The target was a DUF1330 domain-containing protein from Gammaproteobacteria: MNKKGYLLAELTITDPSVFYEDYMTKVKPILKKFEAKFLVATDSPEVIEGERVVPRVIFLEFSSVEKAREFYYSPEYEDIIDFRFKSSSAHLYILDGLPG

The starting antibody Fv, with each chain numbered sequentially: VH: QVQLVQSGAEVKKPGASVKVSCKAFGYTFAFHDMHWVRQAPGQGLEWVGWIIPYNGRTRYAQKFQGRVTMTRDTSISTAYMELSRLRSDDTAVYYCARGGNGLQPYFKSWGQGTMVTVSS VL: DIQMTQSPSSVSASVGDRVTIACQASQYVSHLLNWYQQRPGKAPQLLIYAASNLQSGVPSRFSGSGSGTDFTLTINSLQPEDFATYYCQQKDKKPYTFGGGTKLEIK

Predicted starting complex, target first:
Amino acid sequence: MNKKGYLLAELTITDPSVFYEDYMTKVKPILKKFEAKFLVATDSPEVIEGERVVPRVIFLEFSSVEKAREFYYSPEYEDIIDFRFKSSSAHLYILDGLPG
Amino acid sequence: QVQLVQSGAEVKKPGASVKVSCKAFGYTFAFHDMHWVRQAPGQGLEWVGWIIPYNGRTRYAQKFQGRVTMTRDTSISTAYMELSRLRSDDTAVYYCARGGNGLQPYFKSWGQGTMVTVSS
Amino acid sequence: DIQMTQSPSSVSASVGDRVTIACQASQYVSHLLNWYQQRPGKAPQLLIYAASNLQSGVPSRFSGSGSGTDFTLTINSLQPEDFATYYCQQKDKKPYTFGGGTKLEIK
């Protein structure tokens, strides 16, 4: 079974100090543990259509959708997720990849 | 459409245990955390703990450590809270409350409450 | 644990009045504060999350403000259904603690 799992996040950072110094420093090792691969990380997505402001996009690949869920609900992530909540707003999606 | 339906009122003696159920309807049970909150008569709200139904992990307020157990059965979309070695000051309405999407810690939906009375 | 202090503990007001309820955290909680309404004999309901965001279906006469340690719930032009008890709750750090409540009674 070769279906990948994905996590797509649209973020507005409201406290860069907490986001980069507390959240990002802690989430990166956790993402590595769950073997997440950054496909996109941009502070300047080009909005082609639509009126919603989207200042930051993160797109991650996991070996499966189950692995993406395991990351999200893991004790490690649970311990640090509040740093993201207090420093940003987000629309965050876990997506089942197509077979391939 | 989201609904949380709790088991009925219980009357217990000191030293006994109680198990309250909370059946969920109208959403994917596994993907929202479930909190338990109690309210003694005429008093405010007190967080007891939570369970993540996806993996069964729990956290309890320190006051309840060693006396509370939270479990779930995902096949019937039901969460449980068991409180042991009951005392008269455990008399309260016990609520289950569904968290926001994922791990967001605000209580979006609440059960109707279960009155637990502990008296000798 | 973060202690949440609400004031006043009760308030009497008339329909049409403007009421303000305060909530103070013992530690900095940024904007991570929720407000709940509990009518007598009913379960609580979410009014406001993250200090100032109205939950879907909540009337615009409710508003929240503040950050850090000092937060305020304001009800403009009270309605009969607003006579209830109001609780703040911080979500910055587990355990997620509640204020002691503010009972809003009809004058």

The structures and binding outcomes described here were all predicted rather than measured.

## Design 1: heavy Gly102

The variant with tryptophan in place of heavy Gly102 was predicted to bind far less tightly than the reference, here the starting antibody. This CDR-H3 glycine had just grazed target Tyr72 and Tyr73, and with tryptophan the antibody could not be placed reliably. Probably there was no room for so large a ring.

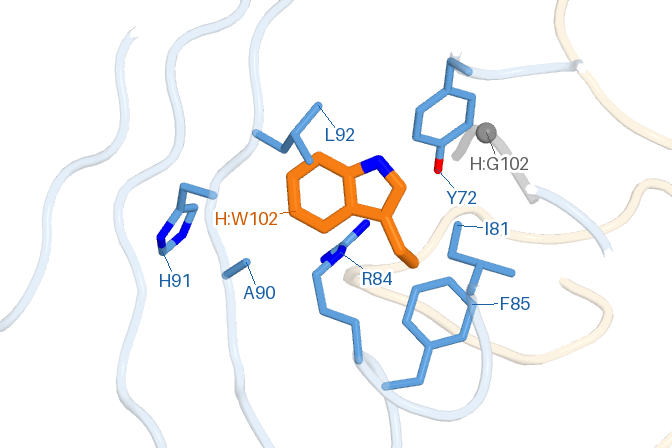
Heavy Gly102 (gray) replaced by tryptophan (orange), overlaid on the reference pose, with target residues including Tyr72, Ile81 and Phe85 in blue. In every panel, a dashed line is a polar contact in that particular model; only those that persist from model to model count as bonds in the text.

## Design 2: heavy Phe31

Leucine in place of heavy Phe31 made little difference to predicted binding. In CDR-H1, phenylalanine had rested against target Arg69 and Tyr73. Leucine lost Arg69 but kept both the packing and the backbone hydrogen bond to Tyr73, which appeared to suffice. The reference was unchanged.

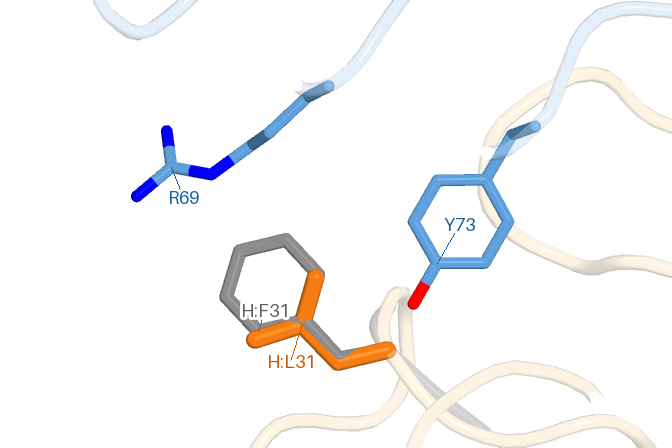
Leucine in place of heavy Phe31, with target Arg69 and Tyr73.

## Design 3: heavy Arg57

Histidine in place of heavy Arg57 was a large predicted improvement and became the reference. Both residues lay against target Pro75 from CDR-H2, so the contacts did not explain the gain. A compact ring may suit the proline surface better than a long, flexible, charged chain.

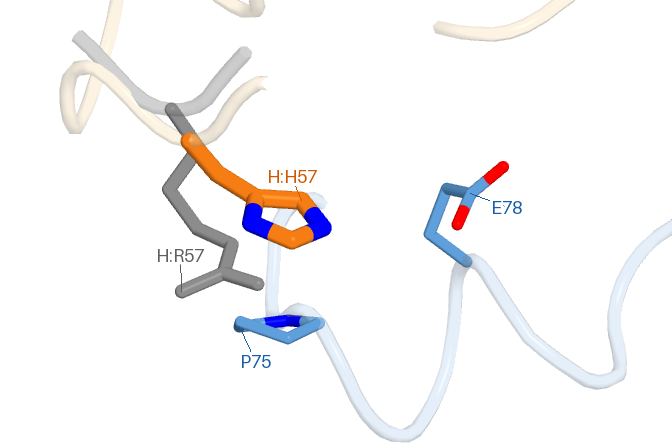
Histidine in place of heavy Arg57, with target Pro75 and Glu78.

## Design 4: light Asp92

Taken alone, serine in place of light Asp92 gave about the same predicted affinity as the reference and was not kept. The CDR-L3 salt bridge to target Lys86 became a hydrogen bond, while light His31 lost its contacts with target Phe85 and Lys86. The charge pair seemed dispensable.

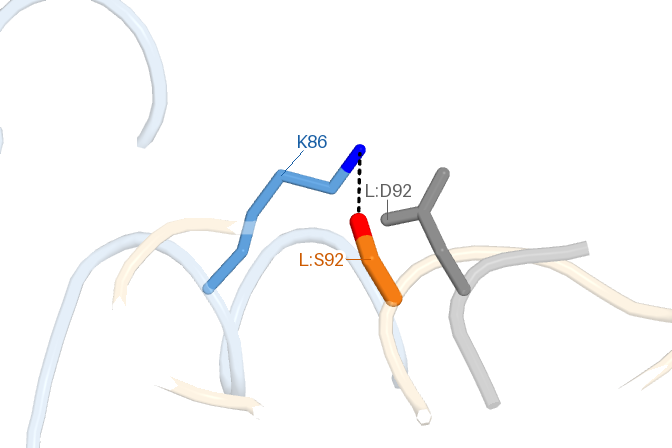
Serine in place of light Asp92, with target Lys86.

## Design 5: heavy Asp33

With alanine in place of heavy Asp33, the antibody was predicted to bind more tightly and became the reference. Neither residue made a lasting target contact from CDR-H1, but heavy His57 gained a hydrogen bond to target Glu78. The effect was presumably indirect, perhaps through removing a negative charge from a surface facing an acidic patch.

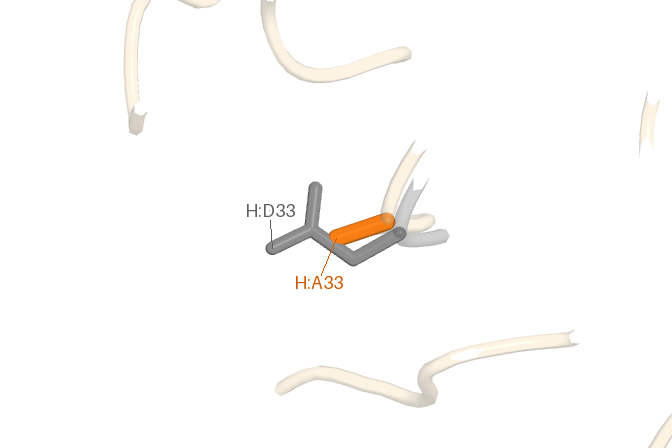
Alanine in place of heavy Asp33, with no target residue near enough to draw.

## Design 6: light Lys91 and Asp92

Glycine in place of light Lys91, together with serine in place of light Asp92, strengthened predicted binding, and both CDR-L3 substitutions entered the reference. Position 91 had no persistent target contact before or after. Serine gave up the salt bridge to target Lys86 and only brushed it and Asp82, while light Ser30 settled against that lysine. Since serine alone had been neutral in an earlier background, glycine may have helped by letting the loops adjust, though it was never tested separately.

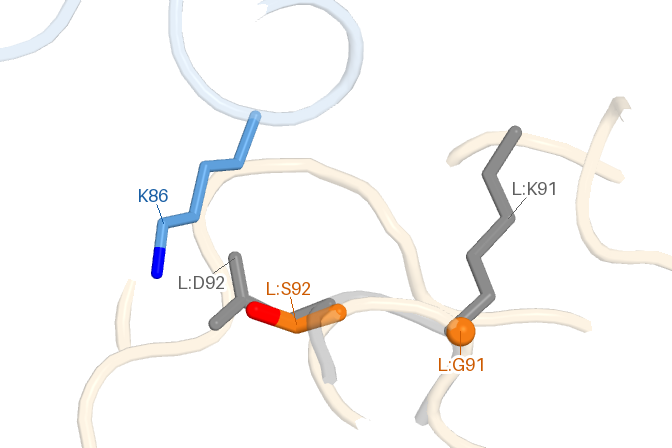
Glycine and serine in place of light Lys91 and Asp92, with target Lys86.

## Design 7: light Tyr28 and Lys93

Arginine in place of light Tyr28 and histidine in place of light Lys93 brought no real change in predicted binding, and neither was kept. Position 28 in CDR-L1 formed no stable target contact either way. In CDR-L3, histidine traded a marginal contact with target Asp82 for a hydrogen bond to Lys86, without evident benefit.

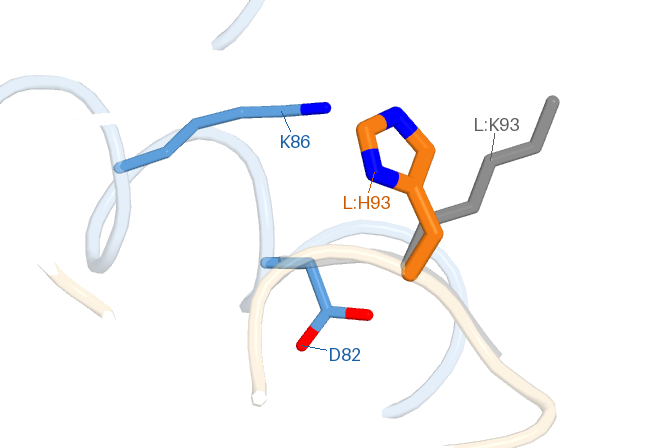
Histidine in place of light Lys93, with target Asp82 and Lys86.

## Design 8: heavy Phe31

On its own in the current reference, leucine in place of heavy Phe31 again left expected affinity about level. As before, it lost target Arg69 but preserved the packing and backbone hydrogen bond to Tyr73. Phenylalanine stayed.

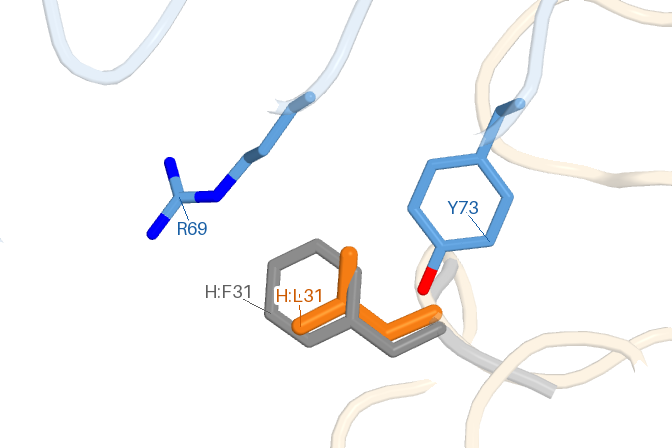
Heavy Phe31 replaced by leucine, with target Arg69 and Tyr73.

## Design 9: heavy Gln104 and light His31

The variant with methionine in place of heavy Gln104 and glutamine in place of light His31 was predicted to bind about as tightly as the reference, which stood. Methionine lay against target Phe85 as glutamine had, suggesting that this CDR-H3 contact did not need an amide. Neither residue at light position 31 engaged the target consistently.

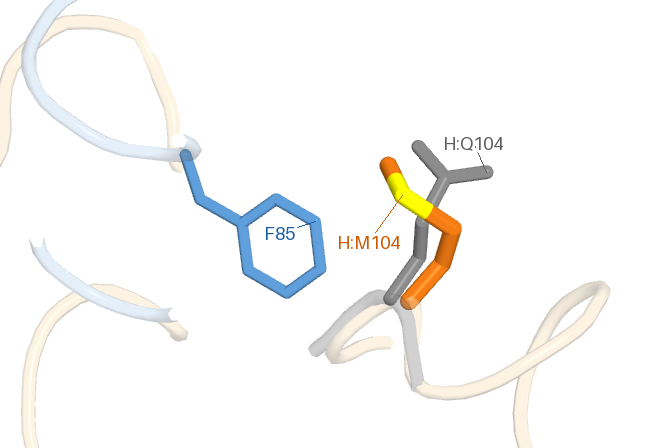
Methionine in place of heavy Gln104, with target Phe85.

## Design 10: heavy Tyr54

Leucine in place of heavy Tyr54 left modelled binding much the same and was not adopted. The CDR-H2 tyrosine had covered target Arg69, Glu70 and Tyr73. Leucine held on to Arg69 and Tyr73, so a sizeable hydrophobic side chain seemed able to stand in for the ring.

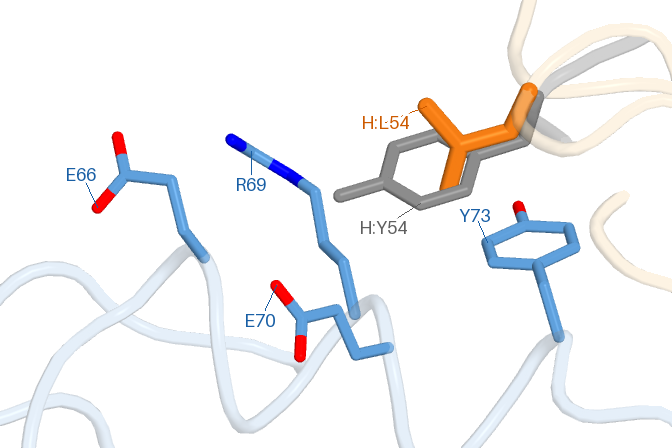
Leucine in place of heavy Tyr54, with target Glu66, Arg69, Glu70 and Tyr73.

## Design 11: light Leu32

Valine in place of light Leu32 amounted to little predicted change, and the reference stood. The shorter CDR-L1 side chain still met target Lys86 but no longer reached Phe85. Light Tyr28 gained a hydrogen bond to target Asp15, which may have offset the loss.

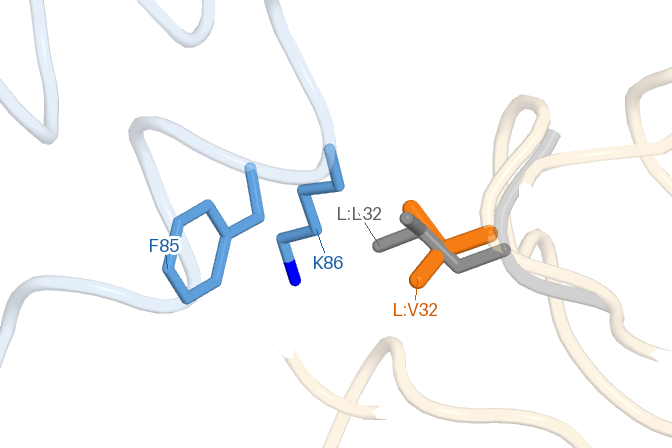
Valine in place of light Leu32, with target Phe85 and Lys86.

## Design 12: heavy Leu103

By itself, proline in place of heavy Leu103 was expected to bind far less tightly and was dropped. From CDR-H3, leucine had nestled among target Tyr72, Tyr73, Glu78 and Ile81, with a backbone hydrogen bond to Tyr72. Proline touched Tyr72, Ile81 and Phe85 but lost the rest, including that bond. Its missing amide hydrogen and short, constrained ring could both have contributed.

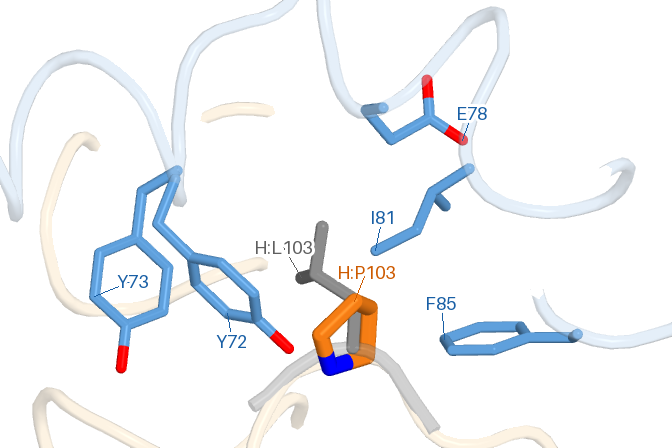
Proline in place of heavy Leu103, with target Tyr72, Tyr73, Glu78, Ile81 and Phe85.

## Design 13: heavy Tyr54

With arginine in place of heavy Tyr54, the antibody was predicted to bind far less tightly than the reference, so tyrosine stayed. Arginine left target Arg69, Glu70 and Tyr73 and merely skimmed Ser89. Heavy Phe31 also lost its packing against target Arg69 and Tyr73, as did heavy Leu103 against target Tyr72. Repulsion from target Arg69 may have displaced the antibody.

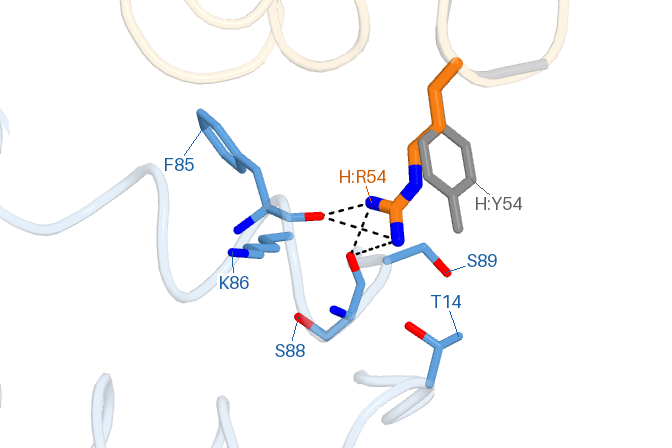
Arginine in place of heavy Tyr54, with the reference overlaid on the new pose and target Thr14, Phe85, Lys86, Ser88 and Ser89 drawn.

## Design 14: heavy Tyr54 and light Ser30

Asparagine in place of heavy Tyr54, with threonine in place of light Ser30, weakened predicted binding, and neither was kept. Asparagine reached target Tyr73 but not Arg69 or Glu70. Threonine still leaned on target Lys86 but lost serine's hydrogen bond to its backbone. Either loss, or both, could have been responsible.

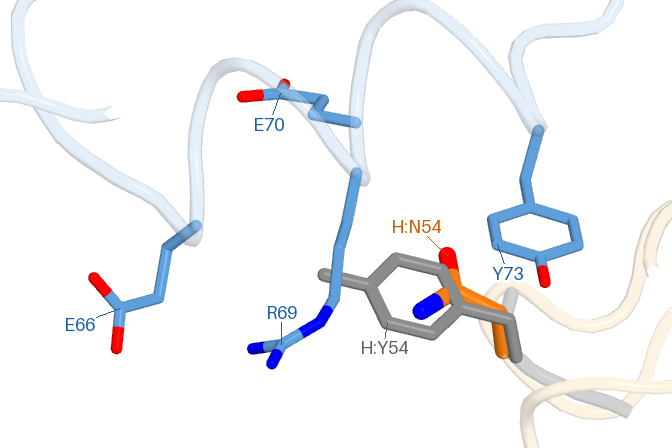
Asparagine in place of heavy Tyr54, with target Glu66, Arg69, Glu70 and Tyr73.

## Design 15: heavy Pro105

Phenylalanine in place of heavy Pro105 was computed to be about level with the reference and was not carried forward. Both CDR-H3 residues sat against target Phe85, and the larger aromatic surface apparently added little.

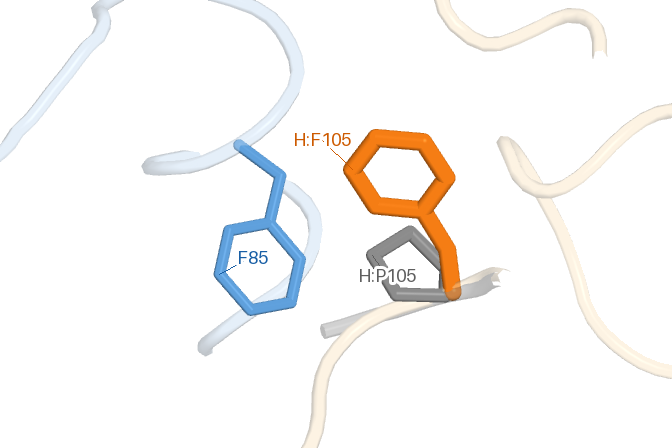
Phenylalanine in place of heavy Pro105, with target Phe85.

## Design 16: heavy Gly102

As a lone substitution, tyrosine in place of heavy Gly102 lowered predicted affinity, and glycine stayed. Tyrosine pressed against target Tyr72, which glycine had only grazed. Heavy Arg59 gained packing against target Glu78, and light Tyr96 a hydrogen bond to target Asp82. However, heavy Leu103 lost its backbone hydrogen bond to target Tyr72 and its contact with Glu78. As with tryptophan, bulk here probably kept CDR-H3 from seating closely.

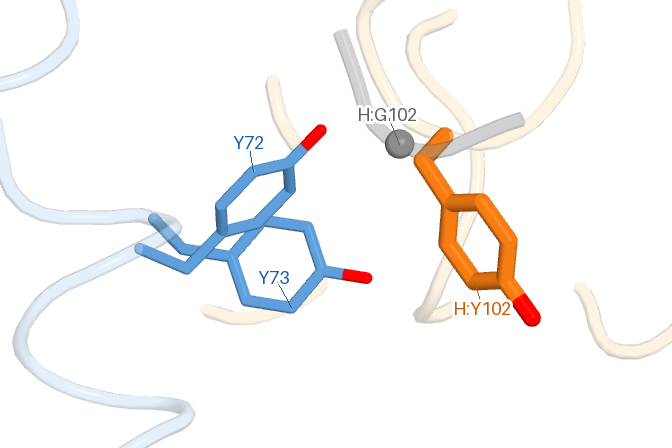
Tyrosine in place of heavy Gly102, with target Tyr72 and Tyr73.

## What the predictions favored

Design 6 was the best overall and was predicted to bind far better than the start. It carried heavy Ala33 and His57 with light Gly91 and Ser92: VH: QVQLVQSGAEVKKPGASVKVSCKAFGYTFAFHAMHWVRQAPGQGLEWVGWIIPYNGHTRYAQKFQGRVTMTRDTSISTAYMELSRLRSDDTAVYYCARGGNGLQPYFKSWGQGTMVTVSS VL: DIQMTQSPSSVSASVGDRVTIACQASQYVSHLLNWYQQRPGKAPQLLIYAASNLQSGVPSRFSGSGSGTDFTLTINSLQPEDFATYYCQQGSKKPYTFGGGTKLEIK

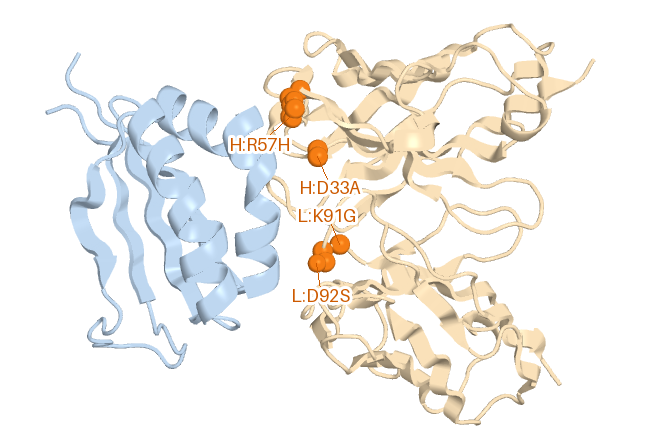
The final complex, with the target pale blue, the antibody pale orange and side chains that differ from the start as orange spheres.

The predictions favored a binder that covered the target's helical patch around Tyr72 and Tyr73 with hydrophobic side chains. That meant leucine at heavy 103 with its backbone hydrogen bond intact, glycine beside it at 102, tyrosine or leucine at heavy 54, and phenylalanine or leucine at heavy 31. Heavy Trp50, Ile52 and Asn55 also lined the interface but were never varied.

Near the target's acidic Glu78, Asp79 and Asp82, the best model had salt bridges from heavy Arg59 and light Lys94, likewise untested. Histidine was favored over arginine at heavy 57, and alanine over aspartate at heavy 33. Around target Phe85 and Lys86, the predictions tolerated the nonpolar replacements tried at heavy 104, heavy 105 and light 32, and preferred light Gly91 and Ser92 as a pair. They argued against bulky rings at heavy 102, proline at heavy 103, and arginine, or possibly a short polar residue, at heavy 54.